# Fitting a helical minibinder to putative roundabout-like 2

How can a small helical protein cover exposed hydrophobic side chains while also satisfying the charged and polar groups around them? That is the problem posed by this site on putative roundabout-like 2, from Decapoda.

Target sequence: MIRDIVTCKALPPFPLTPLSPSRWPGEGREPRITEHPTNWTVPRNDPVTLNCGTEGRPEPVITWYKDGVPVKPSPHRFILPTGSLFFLKVTQSKKENDAGIYWCVSTNRLGSARSQNASLQIAFLRDDFRTSPTGTRVVAGERAELECSPPRGHPEPLVLWMKDGNKLPLDHRVYVGEGGKLILTETLQTDEGSYTCVASNLVGTRFSEPAILAVQGKEKAF

Starting 66-residue binder: QRRRRSRRARREMLEILEALAARVPMSPALRRRLERLMREIEDASDHDIGRLKRRLRQFLRLLAEQ

Computed backbone of the complex, before any changes:
Amino acid sequence: MIRDIVTCKALPPFPLTPLSPSRWPGEGREPRITEHPTNWTVPRNDPVTLNCGTEGRPEPVITWYKDGVPVKPSPHRFILPTGSLFFLKVTQSKKENDAGIYWCVSTNRLGSARSQNASLQIAFLRDDFRTSPTGTRVVAGERAELECSPPRGHPEPLVLWMKDGNKLPLDHRVYVGEGGKLILTETLQTDEGSYTCVASNLVGTRFSEPAILAVQGKEKAF
Amino acid sequence: QRRRRSRRARREMLEILEALAARVPMSPALRRRLERLMREIEDASDHDIGRLKRRLRQFLRLLAEQ
Repeated sequence: MIRDIVTCKALPPFPLTPLSPSRWPGEGREPRITEHPTNWTVPRNDPVTLNCGTEGRPEPVITWYKDGVPVKPSPHRFILPTGSLFFLKVTQSKKENDAGIYWCVSTNRLGSARSQNASLQIAFLRDDFRTSPTGTRVVAGERAELECSPPRGHPEPLVLWMKDGNKLPLDHRVYVGEGGKLILTETLQTDEGSYTCVASNLVGTRFSEPAILAVQGKEKAF
Repeated sequence: QRRRRSRRARREMLEILEALAARVPMSPALRRRLERLMREIEDASDHDIGRLKRRLRQFLRLLAEQ
């Protein structure tokens, strides 16, 4: 006759000072974002990379979102081994618009982490000036204005002026006013010449048709 | 500080080219251009980084057009 013997083993008393856990190989860590994406404005068809750095154990998987929707991979847009989102060319068409708000999410079995938002905007600069300067005649000492409204663009183009093919020095008497117009508060005979409005942003530079400023002397009213 | 930024820029360019080589089919001519560009980036001085970024951009345009 065999008796089954159940032995109850006494548990050791708990230590008075618990051992602190130490970091060791194989210990899991929830993901964190080590490098966040930043804002970009790029011309259409240009490449760009939205950075996303992460760490965690097990190694996290990075996914990307655009305007709340997962980003679909394509031949011109994919996730690099480091987790960054690479665009071979930034696209804006009827079917596809890469402009928007992006973020990455890093995930492993222990949790997930989300990056900050990063905007991707598409830069452009149209060819045609909305208003070009036109030829103007003034009497020396009088105020002169040459109009210029630059082409539509994003970012808004910077306006400057050229005279006779050279950059026009600006001062208190000769300056650029609202909307890009050139203002000469008191004209001099030496102000006579050919003026061109120049508009530029990161996409390129546009030149207006030149406009002649003719300056008539006061002395000869006859 | 310039050396740190240059090493990072170099590493990023190489990662892009390595990913393209693995994922994007390309002609033998484009593959040779890719391999030359990778070698030049590996050997580049800190002063060359701007020029090599421009060459990478030119290559990306050729690849996007194939």

Every structure and effect described here is a computed prediction, not a measurement.

At the start, binder helix 1 sets Ile16 against target Phe86, and Leu20 and Arg23 against target Phe78, while its Arg8 forms a salt bridge with target Glu35. Helix 3 lays Leu60 across target Pro47, Phe86 and Leu88, rests Ala64 on target Leu88 and Lys89, and pairs Arg57 and Arg61 with target Asp46.

All mutations are in the binder. Each mutant is compared with the parent sequence, the best design so far, and its mutations carry forward only if it becomes the new parent.

## 1. p.Leu34Tyr

What happens when a leucine in helix 2 becomes tyrosine?

Result: Predicted binding is essentially unchanged. Neither side chain makes lasting contact with the target, which probably explains the tolerance. Binder Leu20 gains a contact with target Leu88, without evident benefit.

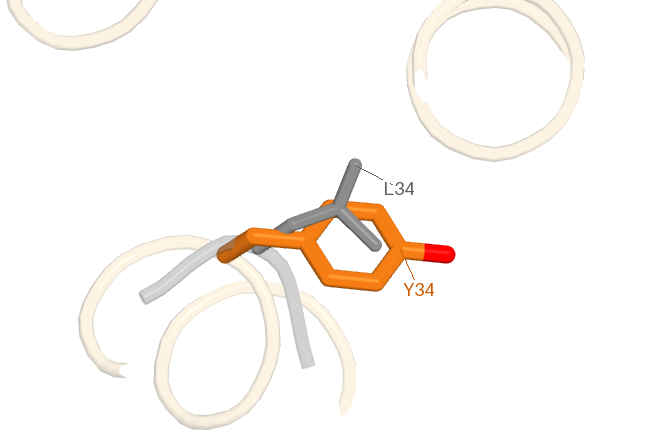
The p.Leu34Tyr site, with no target residue near enough to draw; close-ups show old side chains in gray, new ones in orange and target residues in blue. Each close-up shows one of several predicted models, with close polar atoms joined by dashes; the text goes by what most predictions agree on, which may be fewer bonds.

## 2. p.Leu60Val

How does valine compare with leucine at position 60 in helix 3?

Result: The mutation is predicted to impair binding. Valine keeps the contacts with target Pro47 and Leu88 but loses target Phe86. One carbon shorter, it apparently leaves a gap that matters in this parent.

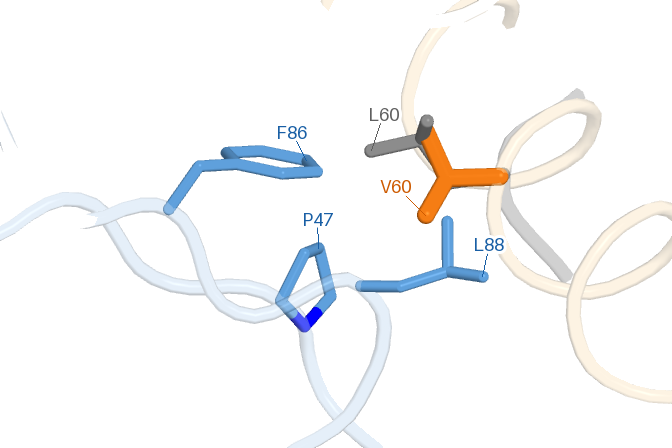
The p.Leu60Val mutation with target Pro47, Phe86 and Leu88.

## 3. p.Arg23Asn and p.Arg57His

What follows from replacing one arginine in helix 1 and another in helix 3?

Result: Binding is predicted to stay about the same. Binder Asn23 only grazes target Phe78, though neighboring binder Val24 now meets that ring. Binder His57 still lies against target Pro47 but lacks arginine's salt bridge to target Asp46. The new packing may offset these losses.

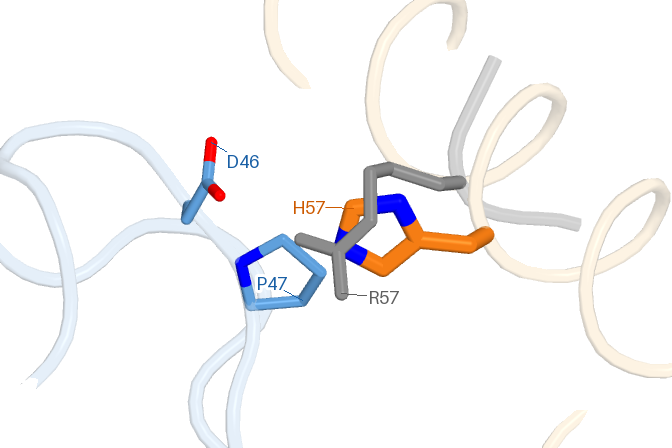
The p.Arg57His mutation with target Asp46 and Pro47.

## 4. p.Leu60Asn

What does a polar amide do at position 60?

Result: It impairs predicted binding. Asparagine touches target Pro47 and Leu88 but misses target Phe86, as valine does. Binder Arg57 also loses its salt bridge to target Asp46, so the cost in this parent may reflect a wider loosening along helix 3.

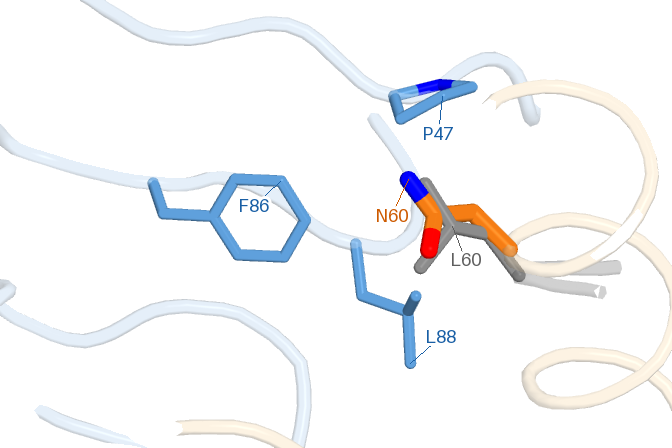
The p.Leu60Asn mutation beside target Pro47, Phe86 and Leu88.

## 5. p.Leu20Phe

How does the interface respond to an aromatic ring at position 20 in helix 1?

Result: This is predicted to impair binding severely. The original leucine rests against target Phe78, whereas the mutant cannot be placed reliably on the target. The larger, rigid ring may not fit, but there are no dependable contacts to confirm this.

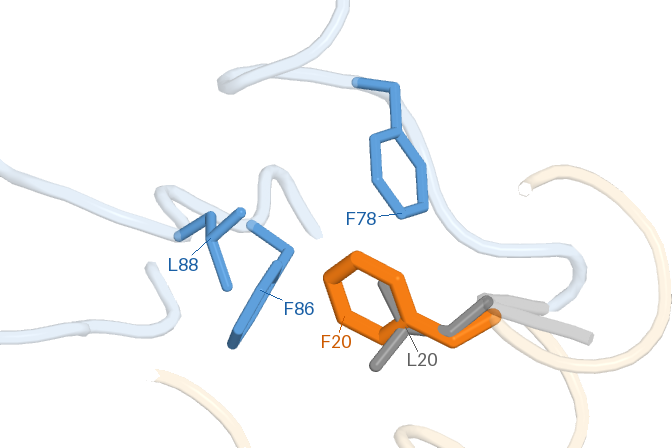
The p.Leu20Phe mutation with target Phe78, Phe86 and Leu88.

## 6. p.Arg8Ser and p.Ile16Val

What is the effect of shortening two side chains in helix 1?

Result: Together, the mutations are predicted to impair binding. Binder Ser8, short and uncharged, gives up the salt bridge to target Glu35. Binder Val16 still meets target Phe86, but has less hydrophobic surface to offer than isoleucine. Either change, or both, could be responsible.

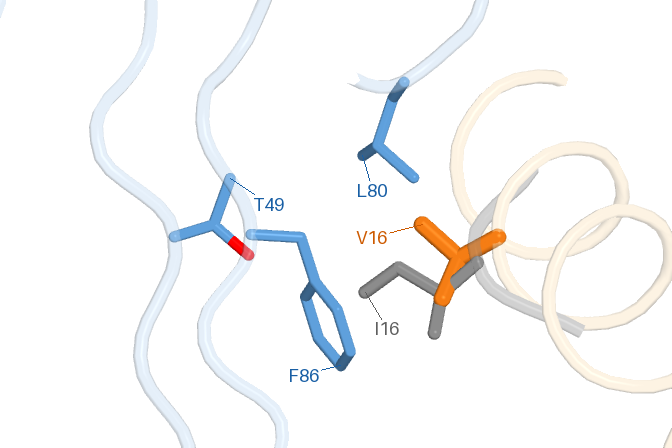
The p.Ile16Val mutation with target Thr49, Leu80 and Phe86.

## 7. p.Arg23Ile

What if binder position 23 carries a purely hydrophobic side chain?

Result: Predicted binding is impaired. Both arginine and isoleucine lie against target Phe78, so the contacts do not explain the difference. Isoleucine's branching near the backbone may suit this part of helix 1 less well than arginine or asparagine does.

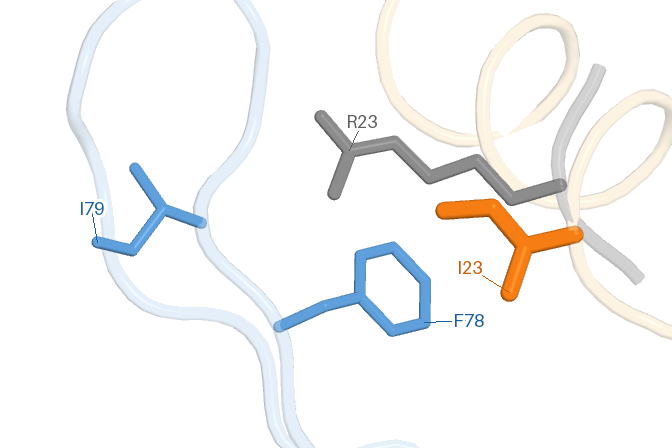
The p.Arg23Ile mutation beside target Phe78 and Ile79.

## 8. p.Ala19Val and p.Arg61Lys

What comes of enlarging an alanine in helix 1 while exchanging basic residues in helix 3?

Result: The pair is predicted to improve binding, and this mutant becomes the parent sequence. Binder Ala19 only brushes target Phe78, Leu80 and Pro81, whereas valine settles against the first two. Binder Lys61 preserves the salt bridge to target Asp46.

Three other binder residues gain contacts: Glu15 with target Pro81, Ile16 with target Leu80, and Val24 with target Phe78. Fuller hydrophobic packing is a plausible cause, although neither mutation is tested alone.

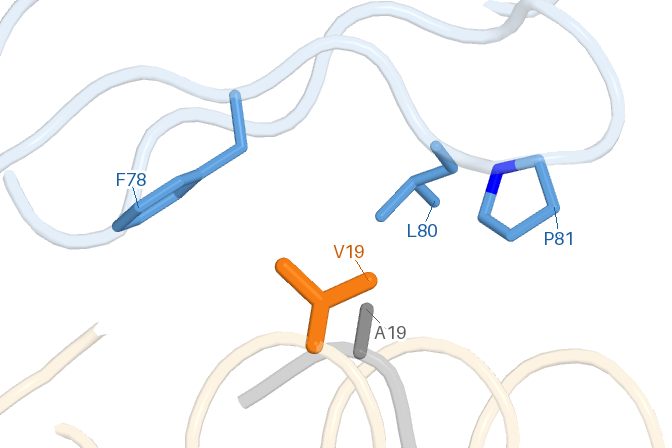
The p.Ala19Val mutation with target Phe78, Leu80 and Pro81.

## 9. p.Glu15Ile and p.Leu20Arg

What happens when helix 1 loses a charge at one position and gains one at another?

Result: Binding is predicted to be greatly impaired, and no reliable bound arrangement emerges. In the parent sequence, binder Glu15 lies along target Leu80, Pro81 and Thr82, hydrogen bonding to that threonine's side chain and backbone. An isoleucine side chain cannot make those bonds, and binder Arg20 would bring charge where leucine meets target Phe78. Either could contribute.

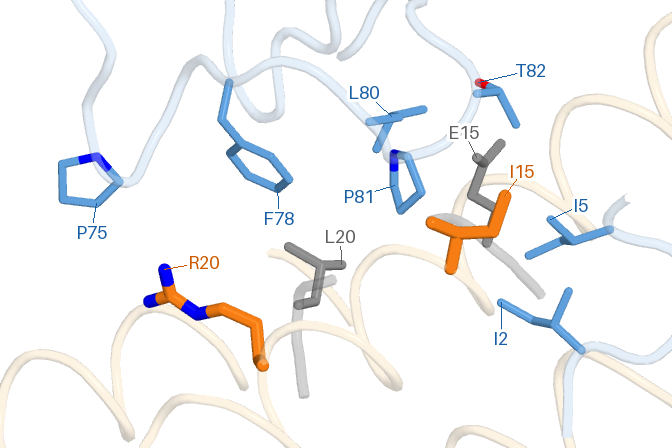
The p.Glu15Ile and p.Leu20Arg mutations with target residues including Phe78, Leu80, Pro81 and Thr82.

## 10. p.Arg57Ile and p.Ala64Tyr

How does helix 3 fare with isoleucine at 57 and tyrosine at 64?

Result: The combination strongly impairs predicted binding. Binder Ile57 loses arginine's contacts with target Asp46 and Pro47, while binder Tyr64, like alanine, touches target Lys89.

Helix 1 changes too. Binder Glu12 gains packing and a hydrogen bond with target Thr49, but binder Glu15 loses target Leu80 and its bond to the target Thr82 backbone, and binder Leu20 leaves target Phe78. This suggests that the whole binder shifts.

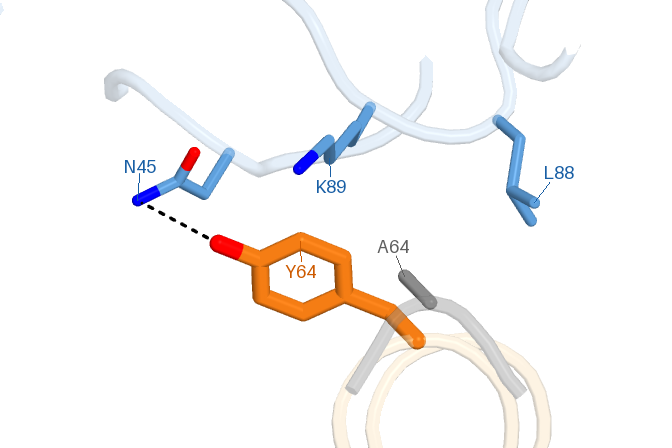
The p.Ala64Tyr mutation with target Asn45, Leu88 and Lys89.

## 11. p.Arg8Gln and p.Glu15Lys

What if one charge in helix 1 is neutralized and another reversed?

Result: These mutations are predicted to impair binding sharply, leaving the binder's placement uncertain. Glutamine cannot reproduce arginine's salt bridge to target Glu35, and lysine's ammonium group cannot accept hydrogen bonds from target Thr82. Both mutants lacking binder Glu15 fare badly, but each carries a second mutation.

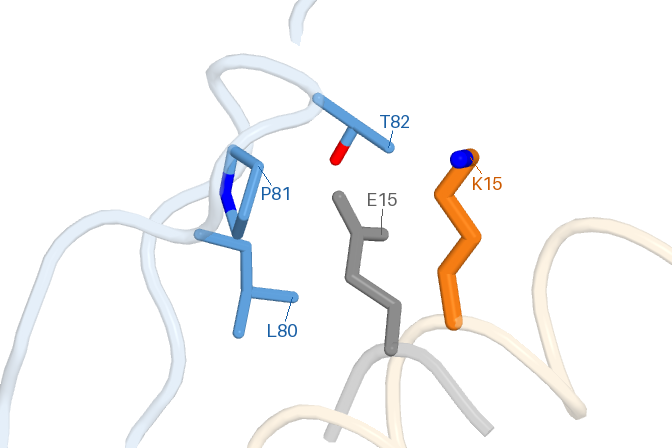
The p.Glu15Lys mutation beside target Leu80, Pro81 and Thr82.

## 12. p.Ile16Met

How does flexible methionine compare with branched isoleucine in helix 1?

Result: Methionine is predicted to impair binding. It keeps the contacts with target Leu80 and Phe86, and binder Ala64 gains one with target Leu88. However, binder Glu15 loses its packing against target Leu80 and Pro81 and its bond to the target Thr82 backbone. Isoleucine's shape may help keep its neighbor seated.

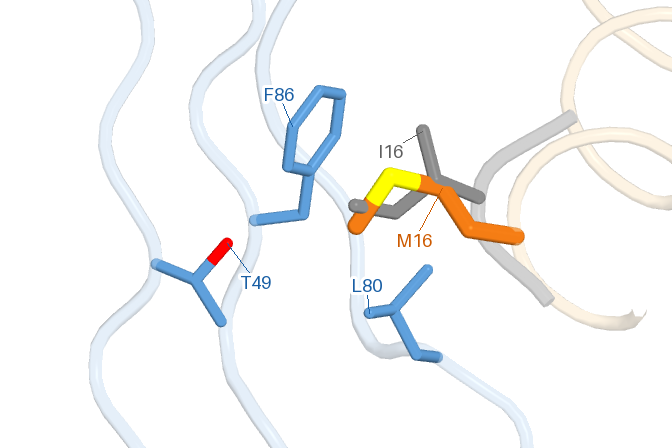
The p.Ile16Met mutation with target Thr49, Leu80 and Phe86.

## 13. p.Glu12Gln

What does exchanging an acid for its amide do at position 12 in helix 1?

Result: Predicted binding improves, and this mutant becomes the parent sequence. Glutamate has no consistent partner on the target, whereas glutamine hydrogen bonds to target Asn51. The amide can donate as well as accept hydrogen bonds, which may explain the gain, perhaps helped by removing a charge near the interface.

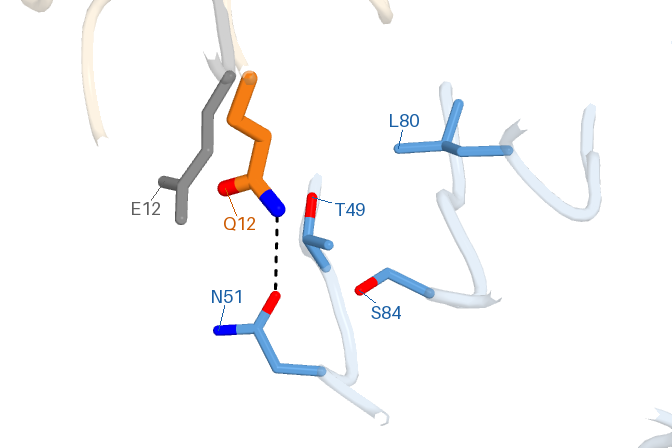
The p.Glu12Gln mutation with target Thr49, Asn51, Leu80 and Ser84.

## 14. p.Leu60Asn

What does asparagine at position 60 do in the current parent sequence?

Result: This time, predicted binding hardly changes. Asparagine again keeps target Pro47 and Leu88 and loses target Phe86. Binder Leu20 trades target Phe78 for target Leu88, and binder Lys61 gains target Pro47. Unlike in mutant 4, binder Arg57 keeps its salt bridge. The cost of replacing this leucine seems to depend on the surrounding interface.

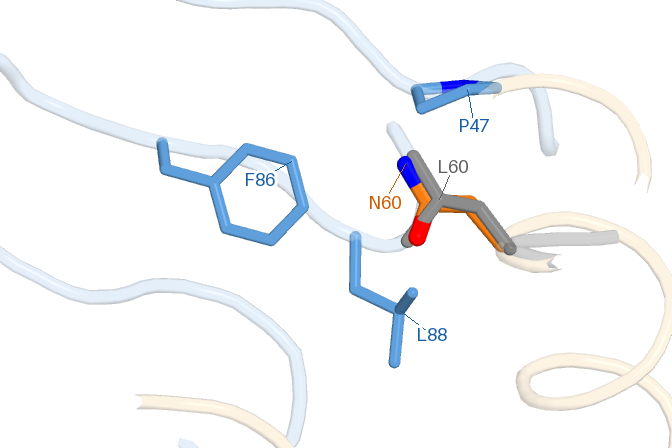
The p.Leu60Asn mutation with target Pro47, Phe86 and Leu88.

## 15. p.Val24Trp and p.Ala64Tyr

What happens with aromatic residues in the loop after helix 1 and near the end of helix 3?

Result: The two are predicted to impair binding. Binder Trp24 meets target Pro75 and Leu88 instead of target Phe78, and binder Tyr64 adds a hydrogen bond to its contact with target Lys89. Meanwhile, binder Val19 loses target Leu80 and binder Leu63 loses target Leu88. The added bulk may displace existing packing.

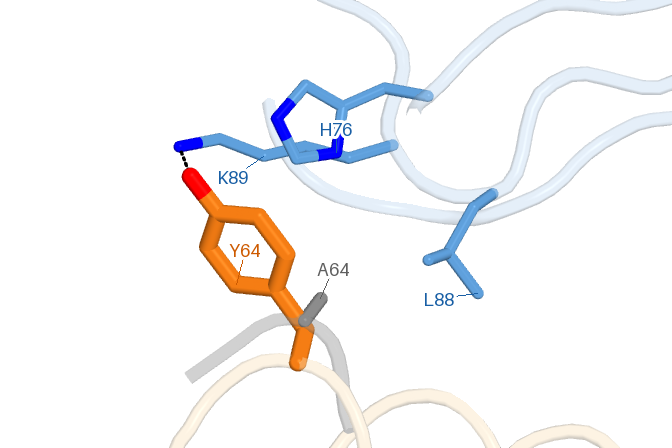
The p.Ala64Tyr mutation beside target His76, Leu88 and Lys89.

## 16. p.Val24Ile and p.Met38Tyr

What about isoleucine in that loop, together with tyrosine in helix 2?

Result: No appreciable change in binding is predicted. Binder Ile24 touches target Phe78 as valine does, and neither residue at binder position 38 engages the target. Binder Arg57 gains a hydrogen bond to the target Pro47 backbone while binder Leu20 loses target Phe78, changes that may cancel.

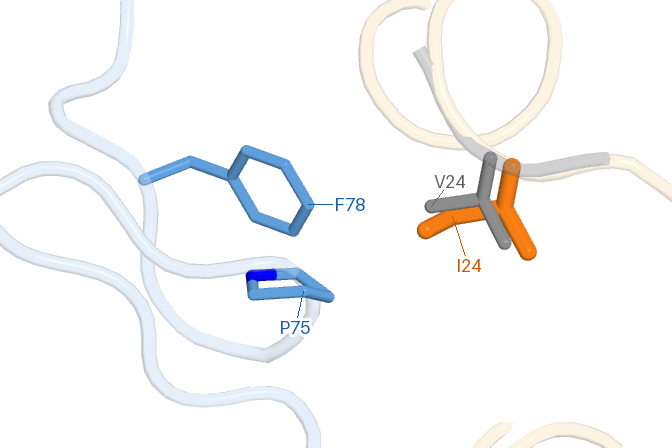
The p.Val24Ile mutation with target Pro75 and Phe78.

## 17. p.Arg54Glu

What follows from reversing the charge at position 54 in helix 3?

Result: Predicted binding stays about level. Neither arginine nor glutamate holds a contact with the target, so this charge probably matters little to the interface.

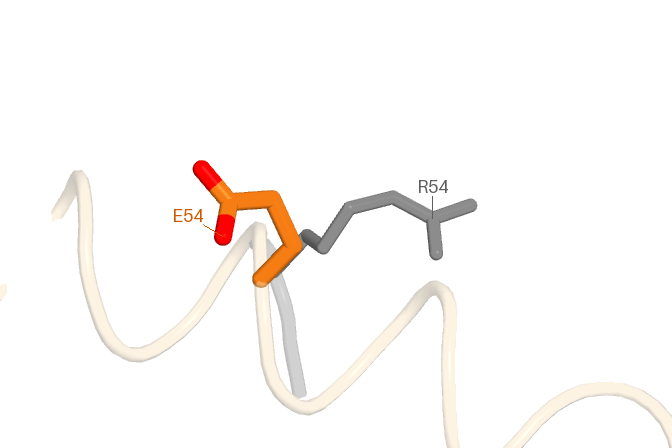
The p.Arg54Glu site, with no target residue close enough to draw.

## The final design

The best design is mutant 13, which carries p.Glu12Gln, p.Ala19Val and p.Arg61Lys. Its interface is modelled with confidence, and its predicted binding is greatly improved over the start.

Final sequence: QRRRRSRRARRQMLEILEVLAARVPMSPALRRRLERLMREIEDASDHDIGRLKRRLRQFLKLLAEQ

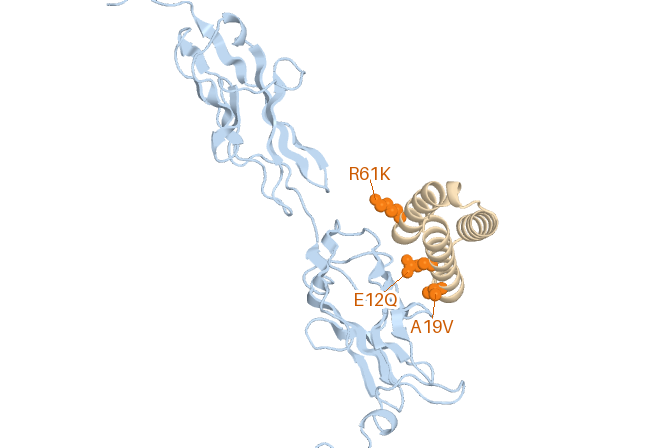
The whole final complex, with the target pale blue, the binder pale orange and side chains that differ from the start as orange spheres.

## What this target wants from a binder

The predictions favor a center of moderately sized aliphatic side chains. Binder Ile16, Val19, Leu20 and Val24 cover target Phe78, Leu80 and Phe86, with binder Arg23 also against target Phe78. On helix 3, Leu60 spans target Pro47, Phe86 and Leu88, although its importance varies with the parent. Binder Leu63 and Ala64 extend the packing to target Leu88 and Lys89.

Around that center, the predictions favor matched polar partners: an amide at binder 12 for target Asn51, glutamate at binder 15 for target Thr82, and positive charges at binder 8 for target Glu35 and at binder 57 and 61 for target Asp46. Only the amide's benefit is isolated by a single mutation, and histidine at 57 is tolerated in one pairing. Binder positions 34, 38 and 54 make no lasting target contact and accept the changes tried.

The predictions argue against phenylalanine at binder 20, methionine at 16 and isoleucine at 23. Less certainly, because the evidence comes from paired mutations, they also discourage replacing binder Arg8 or Glu15, shortening Ile16, and introducing arginine at 20, isoleucine at 57 or large aromatic residues at 24 and 64.